Designing a Nanobody against a NifU N-Terminal Domain Protein

The target is the NIF system FeS cluster assembly NifU N-terminal domain-containing protein from a Planctomycetota bacterium, and the binder is a nanobody, with each chain numbered sequentially from its first residue.

Target sequence: MSILDEHFRNPSNAGVLEDADLRVEVENPVCGDLLRLFIARDEEGLVRDARFQVYGCPAAIGVGSLLTEVVSGKSREEVRELDREKIEAMIGGLPDDKEHAIVLAVDALKQVDGNW

Starting nanobody sequence: QVQLVESGGGLVQPGGSLRLSCAASGFNFDLFHMAWFRQAPGKEREGVSWLTHSGHRPTYVDSVKDRFTISRHNANNTVYLQMNMLKPEDTAIYYCAAKYLRNRGPGEEAYIYWGQGTQVTVSS

Predicted complex (target, then binder):
Amino acid sequence: MSILDEHFRNPSNAGVLEDADLRVEVENPVCGDLLRLFIARDEEGLVRDARFQVYGCPAAIGVGSLLTEVVSGKSREEVRELDREKIEAMIGGLPDDKEHAIVLAVDALKQVDGNW
Amino acid sequence: QVQLVESGGGLVQPGGSLRLSCAASGFNFDLFHMAWFRQAPGKEREGVSWLTHSGHRPTYVDSVKDRFTISRHNANNTVYLQMNMLKPEDTAIYYCAAKYLRNRGPGEEAYIYWGQGTQVTVSS
């Protein structure tokens, strides 16, 4: 069972975060999958809490769940370091049919850094 | 294949310092909380210090608080335990352990990967 399948079947942190400091939304223009991330930071600038919403496929749901767990407790610089290569390594590589989920994850993290 | 390899143990006088290292391989270190446990002769193994996957939220058992510092360097897949003001009571085999960040539950039974341990002896 892949890490994305695990996250899809038992997602963490789905939903809205009302006290979020930062909200980003990204869409895959090919398939229309949509990912929202909601982040609240503590006074030290670390991610205190993260939530996600996805309108899309199981892989996108899996990525949203994975991202919220991975970013928890990280600084801005540590979130910025989560590039495509790191995300792929965490997932253990992907068949071509899940490429869109990785693109959503990377785009969401870029928006998080850009709007920090 | 998963490995956790501890190093840095040895014989030291009371009041001395040691720095333990634990090199991890074979799994994605970023997805794991890390901890140090120890087992003194004739005693049950006990948790010493815990650190979340991000490296920013350390916890310590009261007996080592303000003397030990846990840290991790995710780029090198390594967790450390700086042990200062060592006492004879700190004599034990020290183990590095890893818990998958989604695995819940208290205590050492939640830790799925374990090192072989490194001996720390504090003696005059």
């Amino acid at each position: 069972m892949s890490i994305l399948d695990e996250h899809f079947r038992n997602p963490s942190n789905a939903g809205v975060l009302e006290d979020a400091d930062l909200r980003v939304e990204v869409e895959n223009p090919v398939c229309g999958d949509l990912l929202r991330l909601f982040i609240a930071r503590d006074e030290e600038g670390l991610v205190r809490d993260a939530r996600f919403q996805v309108y899309g496929c199981p892989a996108a749901i899996g990525v949203g769940s994975l991202l919220t767990e991975v970013v928890s407790g990280k600084s801005r610089e540590e979130v910025r370091e989560l590039d495509r290569e790191k995300i792929e390594a965490m997932i253990g590589g992907l068949p071509d049919d899940k490429e869109h989920a990785i693109v959503l994850a990377v785009d969401a993290l870029k928006q998080v850094d850009g709007n920090w | 294949q998963v490995q956790l390899v501890e190093s840095g143990g040895g014989l030291v006088q009371p009041g001395g310092s040691l720095r333990l290292s634990c090199a991890a391989s074979g799994f994605n270190f970023d997805l794991f909380h890390m901890a140090w446990f120890r087992q003194a002769p004739g005693k049950e193994r006990e948790g010493v210090s815990w650190l979340t996957h991000s490296g920013h939220r350390p916890t310590y058992v009261d007996s080592v608080k303000d003397r030990f510092t846990i840290s991790r360097h995710n780029a090198n897949n390594t967790v450390y335990l700086q042990m200062n003001m060592l006492k004879p009571e700190d004599t034990a085999i020290y183990y590095c352990a890893a818990k998958y960040l989604r695995n819940r539950g208290p205590g050492e039974e939640a830790y799925i990967y374990w090192g072989q341990g490194t001996q720390v002896t504090v003696s005059s």

Structures and binding changes alike were computed, not measured: each verdict reflects how favorably a structure prediction model judged that variant's interface.

The first candidate changed asparagine 28 to valine, histidine 53 to aspartate, histidine 56 to isoleucine and arginine 57 to asparagine. In the starting nanobody, Asn28 in CDR1 lay against the target's helical Met90. The others sit in CDR2: His53 hydrogen-bonded to the backbone of the target's Glu69, Val70 and Ser72, His56 packed on Leu46 and hydrogen-bonded to Glu78, and Arg57 hydrogen-bonded to the backbone of Val47. For the binder carrying all four mutations, association with the target was predicted to be strongly disfavored relative to the best design so far, which remained the starting nanobody. The model gave no reliable placement for the new side chains. One likely factor is that isoleucine cannot hydrogen-bond to Glu78 through its side chain.

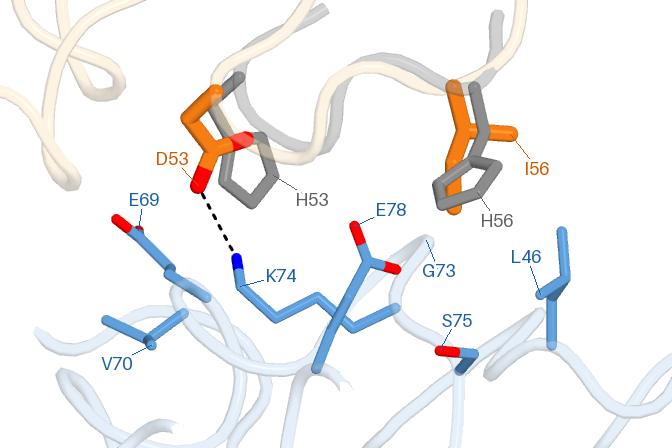
Histidine 53 to aspartate and histidine 56 to isoleucine, with the old side chains gray, the new ones orange and target residues, including Glu69, Val70 and Glu78, blue. These views use one predicted model apiece and draw its polar contacts as dashes; the text goes by what most predictions agree on, which may be fewer bonds.

The second candidate combined asparagine 28 to tyrosine, histidine 56 to asparagine, lysine 99 to arginine and tyrosine 100 to arginine. Asn28 and His56 had the contacts just described. In CDR3, Lys99 had no steady target contact, while Tyr100 packed on and hydrogen-bonded to the target's Glu6. What this combination did to binding, by prediction, was weaken it greatly, so the starting nanobody was kept. No dependable new contacts could be read. The old ones do not explain the result, since an arginine near Glu6 has a suitable charge.

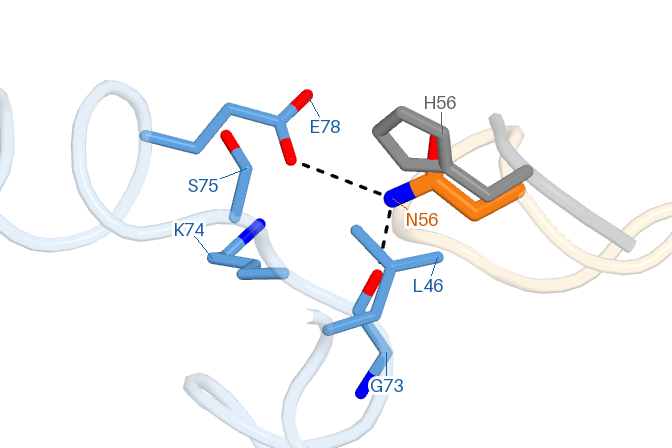
Histidine 56 to asparagine, shown with the target's Leu46, Gly73 and Glu78.

Next came asparagine 28 to leucine, aspartate 30 to glutamate, serine 54 to asparagine and arginine 57 to serine. Asp30, in CDR1, formed a salt bridge with the target's Lys86 and packed on Met90. Ser54, in CDR2, packed on Gly73 and Lys74 in a target loop and hydrogen-bonded to the backbone of Gly73. Asn28 touched Met90, and Arg57 the backbone of Val47. When the four mutations were introduced, the modelled complex was much weaker, and the starting nanobody stayed in place. The prediction left the changed residues without a trustworthy position. Serine 57 is far shorter than arginine and may not have reached the same partner.

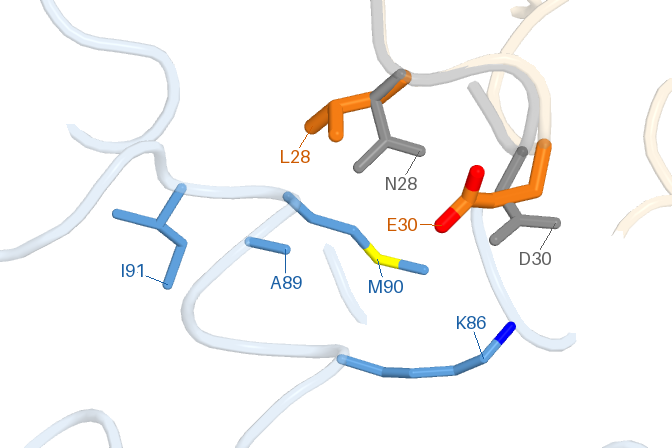
Asparagine 28 to leucine and aspartate 30 to glutamate, laid onto the earlier design's pose near the target's Lys86 and Met90.

Another candidate carried threonine 52 to aspartate, serine 54 to threonine, tyrosine 100 to threonine and glycine 107 to aspartate. Thr52 in CDR2 and Gly107 in CDR3 had no steady target contact; Ser54 bound the Gly73 and Lys74 loop, and Tyr100 met Glu6. After these mutations, the binder was predicted to bind about as before, and the starting nanobody was still carried forward. Asp52 only grazed Ser72 and Gly73, Thr54 kept its packing but not its hydrogen bond, and Thr100 lost Glu6. Elsewhere, Asp30 no longer packed on Met90, nor His53 on Ser72, while Arg57 gained hydrogen bonds to Ser72 and Leu101 gained packing on Val70. These gains and losses may roughly have cancelled.

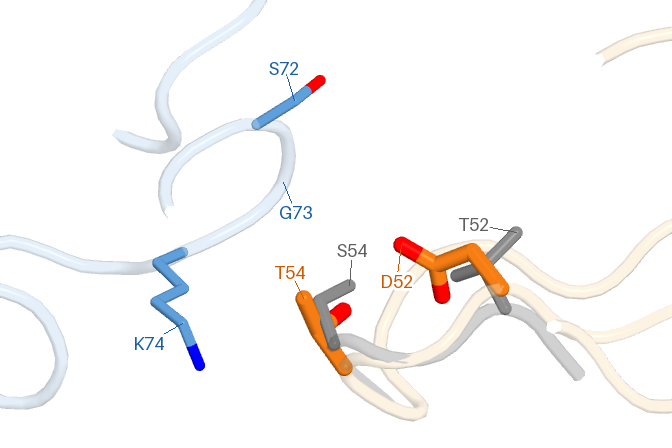
Serine 54 to threonine and threonine 52 to aspartate, beside the target's Ser72, Gly73 and Lys74.

A smaller candidate paired histidine 56 to asparagine with tyrosine 100 to arginine. His56 packed on Leu46 and Glu78 and hydrogen-bonded to the latter; Tyr100 contacted Glu6. With this pair, the binder appeared, in the model, to bind the target much less tightly, and the starting nanobody was retained. Neither new side chain was placed with confidence. The contacts offer no clear reason, because both replacements are chemically plausible beside acidic partners.

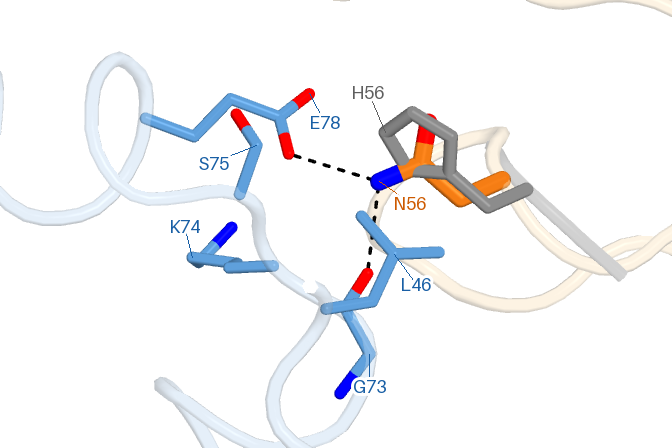
Histidine 56 to asparagine, with the target's Leu46, Gly73 and Glu78.

The next pair was leucine 31 to tyrosine and arginine 102 to glutamine. Leu31, in CDR1, packed on the target's Ile3 and Met90. Arg102, in CDR3, formed a salt bridge with Glu69, packed on His7, and hydrogen-bonded to Ser12 and to the backbone of Glu6 and Asn10. Per the modelling, the pair appeared to compromise binding severely, leaving the starting nanobody as the best design so far. The new contacts were unresolved. Glutamine is uncharged, so loss of the salt bridge to Glu69 is a plausible contributor.

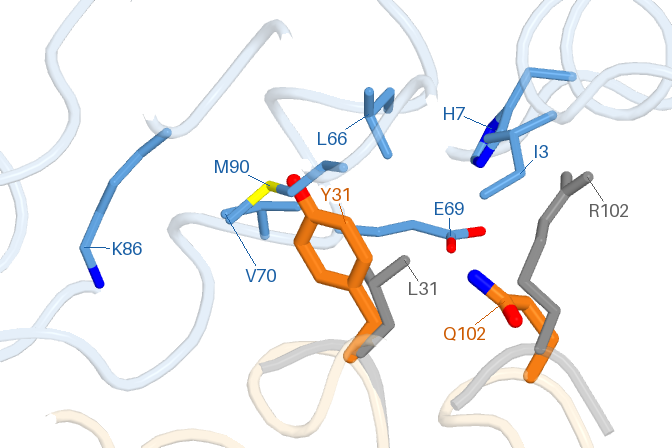
Arginine 102 to glutamine and leucine 31 to tyrosine, laid onto the earlier pose around the target's His7, Glu69 and Met90.

Histidine 56 to asparagine and tyrosine 100 to arginine then appeared alongside leucine 101 to alanine and asparagine 103 to phenylalanine. Leu101 packed on Glu69, whereas Asn103 had no steady target contact; His56 and Tyr100 played the parts already described. For this binder, association with the target was predicted to be strongly disfavored relative to the best design so far, still the starting nanobody. The model could not fix the new arrangement. Alanine is smaller than leucine and may have covered less of the target's surface.

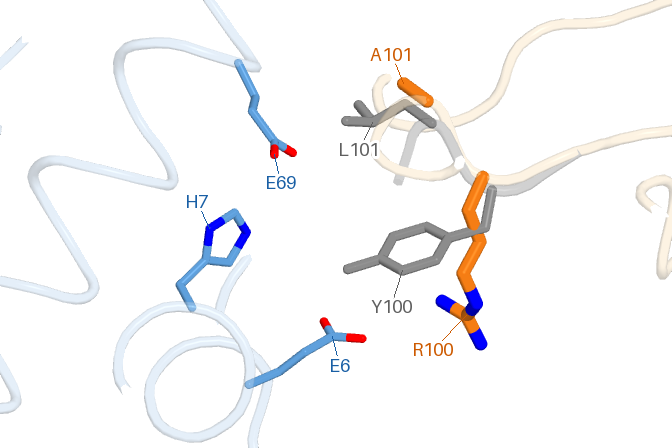
Tyrosine 100 to arginine and leucine 101 to alanine, laid onto the earlier pose near the target's Glu6 and Glu69.

The following candidate joined aspartate 30 to glutamate, threonine 52 to aspartate, serine 54 to threonine and histidine 56 to asparagine. Asp30 paired with Lys86 and packed on Met90, Thr52 made no steady contact, Ser54 held the Gly73 and Lys74 loop, and His56 met Leu46 and Glu78. What the combination did to binding, by prediction, was strengthen it greatly, and it became the best design so far. Glu30 kept the salt bridge, Asp52 lightly touched Ser72 and Gly73, and Thr54 kept both its packing and its hydrogen bond. Asn56 still packed on Leu46 and hydrogen-bonded to Glu78, and added a hydrogen bond to the backbone of Gly73. Arg57 also gained contacts with Ser72 and Gly73, while His53 lost its packing on Ser72. The added polar contacts may have helped, though no single mutation can be credited.

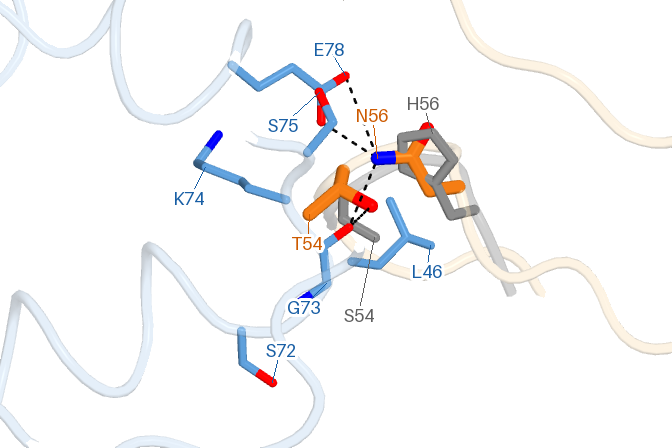
Histidine 56 to asparagine and serine 54 to threonine, with the target's Leu46, Gly73 and Glu78.

On this new design, the next candidate made aspartate 52 to asparagine, threonine 54 to arginine, tyrosine 100 to threonine and leucine 101 to tyrosine. Asp52 grazed Ser72 and Gly73, Thr54 gripped Gly73 and Lys74, Tyr100 hydrogen-bonded to Glu6, and Leu101 packed on Glu69. When these were introduced, the modelled complex was much weaker, so the design was not adopted. The replacements had no reliable pose. Arginine 54 would bring a positive charge near Lys74, a possible source of repulsion.

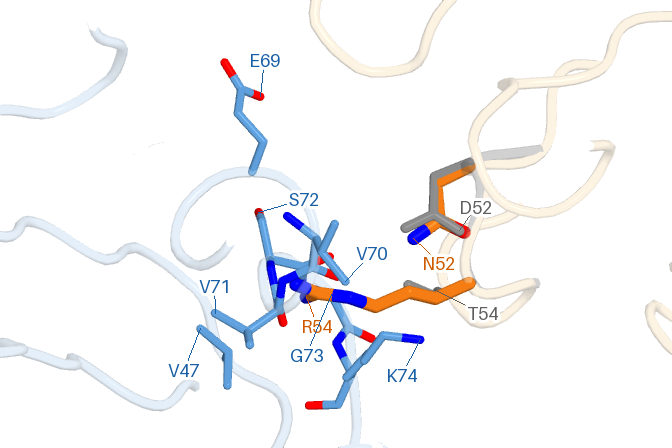
Threonine 54 to arginine and aspartate 52 to asparagine, laid onto the earlier pose near the target's Ser72, Gly73 and Lys74.

Next, asparagine 56 went to histidine, tyrosine 100 to histidine, arginine 102 to glutamate and arginine 104 to lysine. Asn56 contacted Leu46, Gly73 and Glu78, and Tyr100 met Glu6. Arg102 formed salt bridges with Glu6 and Glu69 and also engaged His7, Asn10 and Ser12; Arg104, also in CDR3, formed a salt bridge with Glu69. After these mutations, the binder was predicted to bind far more loosely, and the best design so far was unchanged. No new contacts were defined well enough to read. Glutamate 102 would probably repel the acidic residues that arginine had attracted.

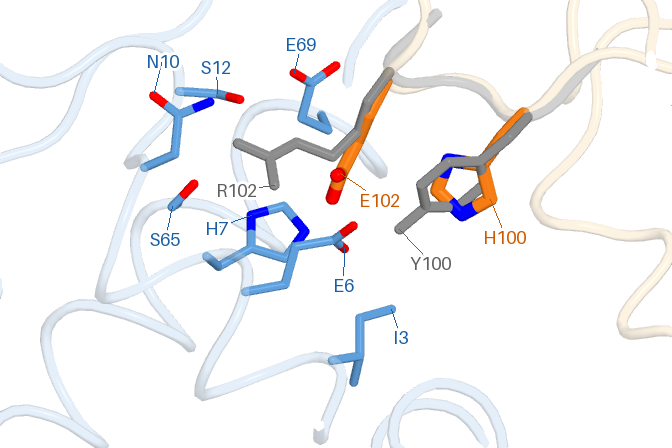
Arginine 102 to glutamate and tyrosine 100 to histidine, laid onto the earlier pose near the target's Glu6, His7 and Glu69.

A two-mutation candidate followed: asparagine 28 to isoleucine and tyrosine 100 to arginine. Asn28 now hydrogen-bonded to the backbone of the target's Ala89, and Tyr100 to Glu6. With both mutations, the binder appeared, in the model, to bind the target more tightly, a plain improvement, and it became the best design so far. Ile28 packed on Met90, and Arg100 formed a salt bridge with Glu6. Leu101 gained packing on Val70 and Arg102 a hydrogen bond to His7, while Arg57 lost its hydrogen bond to the backbone of Ser72. Nonpolar packing at 28 and opposite charges at 100 may both have contributed, but the pair was not separated.

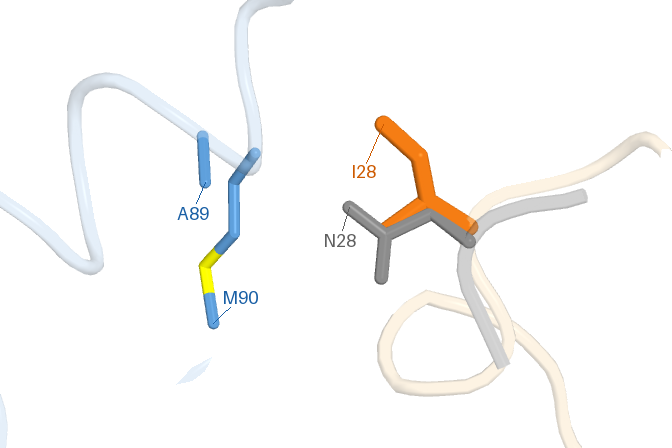
Asparagine 28 to isoleucine, beside the target's Ala89 and Met90.

The next candidate changed isoleucine 28 to methionine and threonine 54 to histidine. Ile28 packed on Met90, and Thr54 on Gly73 and Lys74, with a hydrogen bond to the backbone of Gly73. Per the modelling, this pair appeared to compromise binding severely, and the previous design was kept. The new side chains had no settled position. Histidine is bulkier than threonine and may have fitted the loop poorly.

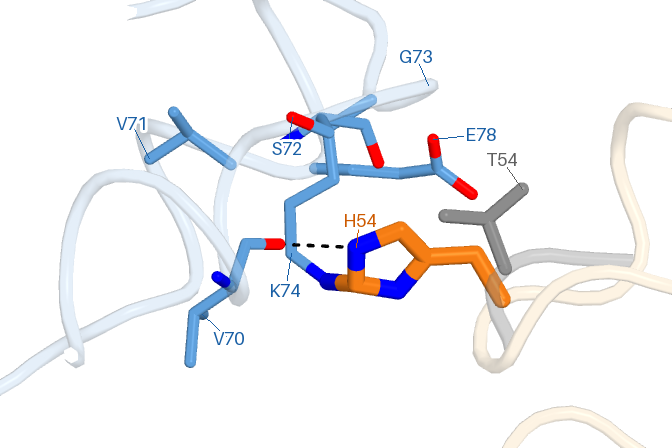
Threonine 54 to histidine, shown with the target's Ser72, Gly73 and Lys74.

Then came leucine 31 to threonine, asparagine 56 to isoleucine, leucine 101 to glutamate and arginine 102 to tyrosine. Leu31 packed on Met90, Asn56 on Leu46 with hydrogen bonds to Gly73 and Glu78, and Leu101 on Glu69 and Val70. Arg102 had its salt bridge to Glu69 and contacts with His7, Asn10 and Ser12. For this binder, association with the target was predicted to be strongly disfavored relative to the best design so far, which stood. The model offered no firm new contacts. Glutamate 101 would set like charges near each other at Glu69, a probable penalty.

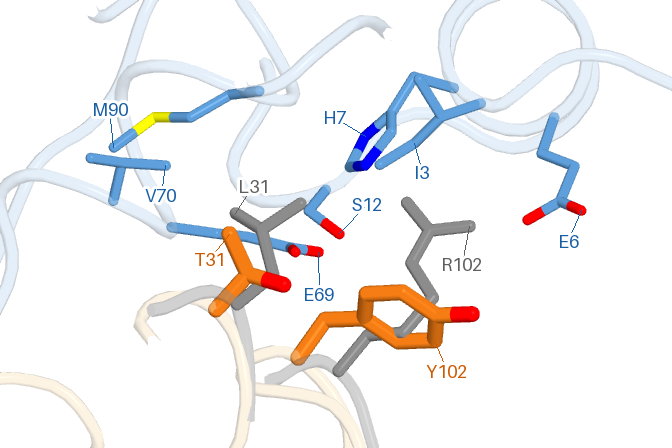
Arginine 102 to tyrosine and leucine 31 to threonine, laid onto the earlier pose near the target's His7, Glu69 and Met90.

Another candidate carried aspartate 52 to valine, arginine 57 to methionine, arginine 100 to serine and leucine 101 to methionine. Asp52 brushed Ser72 and Gly73, Arg57 hydrogen-bonded to Ser72 and packed on Gly73, Arg100 paired with Glu6, and Leu101 packed on Glu69 and Val70. What these mutations did to binding, by prediction, was weaken it greatly, and they were set aside. Their contacts remained undetermined. Serine 100 has no charge with which to pair with Glu6, which may have mattered.

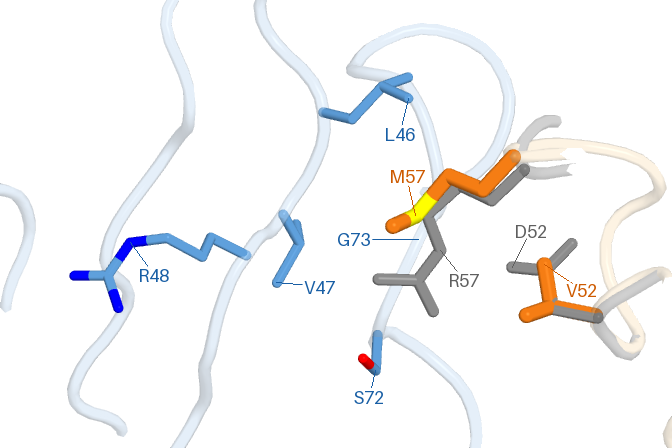
Arginine 57 to methionine and aspartate 52 to valine, laid onto the earlier pose near the target's Val47, Ser72 and Gly73.

The following set was glutamate 30 to aspartate, leucine 31 to isoleucine, leucine 101 to threonine and arginine 102 to lysine. Glu30 by now made only slight contact with Met90, on which Leu31 packed; Leu101 covered Glu69 and Val70, and Arg102 bound Glu69, His7, Asn10 and Ser12. When the set was introduced, the modelled complex was much weaker, and the best design so far did not change. No new pose could be trusted. Lysine keeps the positive charge but has fewer hydrogen-bonding groups than arginine, so charge alone may not suffice at 102.

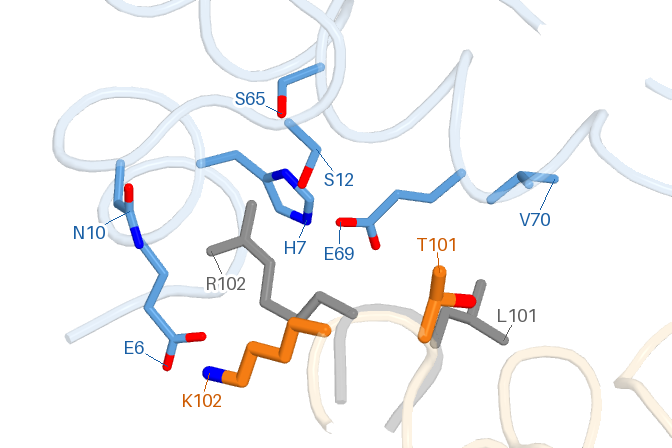
Arginine 102 to lysine and leucine 101 to threonine, laid onto the earlier pose near the target's His7, Ser12 and Glu69.

Next were leucine 31 to serine, arginine 57 to threonine, arginine 100 to histidine and leucine 101 to methionine. Leu31 packed on Met90, Arg57 met Ser72 and Gly73, Arg100 paired with Glu6, and Leu101 lay on Glu69 and Val70. After these mutations, the binder was predicted to bind far more loosely, and the earlier design was carried on. The new interface was not resolved. Serine 31 is small and polar, likely a poorer match for Met90 than leucine.

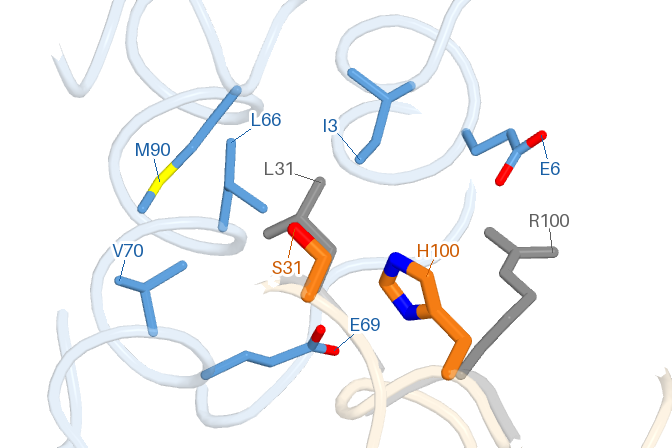
Arginine 100 to histidine and leucine 31 to serine, laid onto the earlier pose near the target's Glu6, Glu69 and Met90.

A further candidate had leucine 31 to tryptophan, arginine 57 to tryptophan, leucine 101 to serine and arginine 102 to histidine. The residues replaced were those packing on Met90, holding Ser72 and Gly73, covering Glu69 and Val70, and forming the salt bridge with Glu69, respectively. With all four, the binder appeared, in the model, to bind the target much less tightly, so it was not kept. Where the new side chains would sit was unclear. Tryptophan 57 is bulky and uncharged, and may have replaced arginine's polar contact badly.

The same positions were changed again: leucine 31 to arginine, arginine 57 to phenylalanine, leucine 101 to histidine and arginine 102 to aspartate. The outgoing side chains were again those touching Met90, Ser72 with Gly73, Glu69 with Val70, and Glu69 with its neighbors. Per the modelling, the set appeared to compromise binding severely, and the best design so far remained. Its contacts could not be assigned. Aspartate 102 would probably be repelled by Glu69.

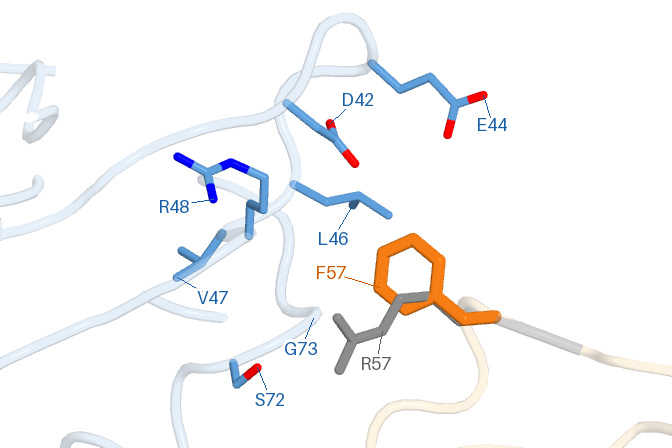
Arginine 57 to phenylalanine, laid onto the earlier pose near the target's Val47, Ser72 and Gly73.

Another pair was leucine 31 to tyrosine and arginine 57 to asparagine. Leu31 packed on Met90, while Arg57 hydrogen-bonded to Ser72 and packed on Gly73. For the binder carrying both, association with the target was predicted to be strongly disfavored relative to the best design so far, which was retained. Again the new side chains lacked a dependable placement. Asparagine is shorter than arginine and uncharged, so it may have lost the loop, though the effect of tyrosine 31 cannot be separated.

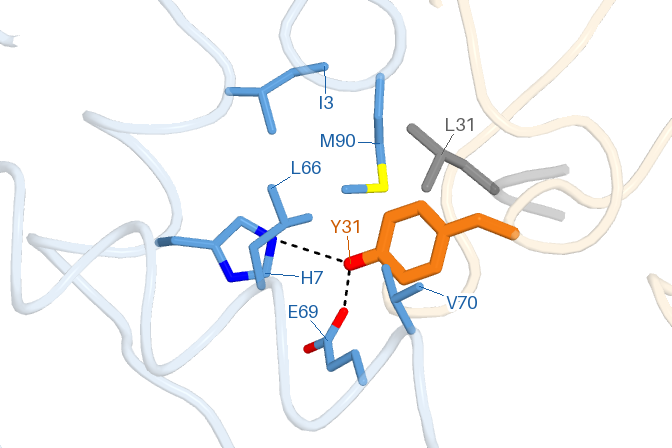
Leucine 31 to tyrosine, shown with the target's Ile3, Glu69 and Met90.

The overall best was therefore the design with isoleucine 28 and arginine 100 added to glutamate 30, aspartate 52, threonine 54 and asparagine 56. It was predicted to bind far better than the starting nanobody.

Final nanobody sequence: QVQLVESGGGLVQPGGSLRLSCAASGFIFELFHMAWFRQAPGKEREGVSWLDHTGNRPTYVDSVKDRFTISRHNANNTVYLQMNMLKPEDTAIYYCAAKRLRNRGPGEEAYIYWGQGTQVTVSS

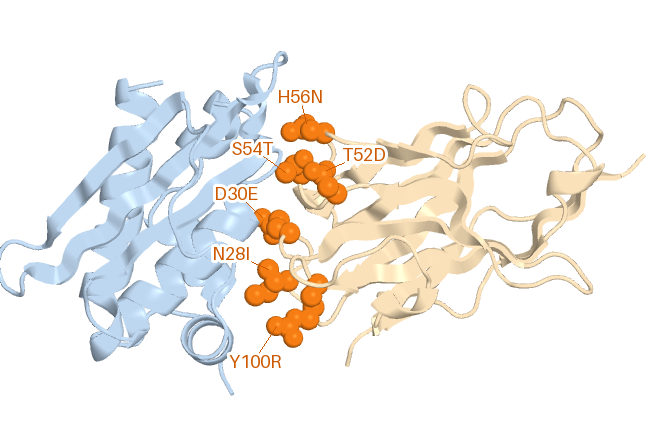
The whole final complex, with the target pale blue, the binder pale orange, and the side chains that differ from the start shown as orange spheres.

Taken together, the predictions favor a binder that meets this target with three kinds of chemistry. Toward Met90, they favor nonpolar side chains: isoleucine at 28 and leucine at 31. Every replacement of Leu31 came in a losing combination, although none was tested alone. Toward the loop at Ser72, Gly73 and Lys74, they favor compact or hydrogen-bonding side chains: threonine at 54, asparagine at 56 and arginine at 57, with His53 also contacting the backbone nearby. Larger side chains at 54, and all the substitutes for Arg57, appeared only in losing sets. Aspartate at 52 was tolerated, but its contact was slight.

Toward the acidic Glu6 and Glu69, the predictions favor positive charge: arginine at 100 and, above all, at 102, where Arg102 also reaches His7, Asn10 and Ser12. Acidic residues at 102 are best avoided, and even lysine there came in a losing set. Leucine at 101, packing on Glu69 and Val70, is also best left alone, since no set that replaced it was predicted to do better.

The last lesson concerns context. Asparagine 56 and arginine 100 fared badly together on the starting nanobody, yet both belong to the final design. The contacts do not explain this reversal, so a mutation that fails in one background may merit another trial in a better one. Because most mutations were made in groups, these preferences are guides to the next experiment, not settled rules.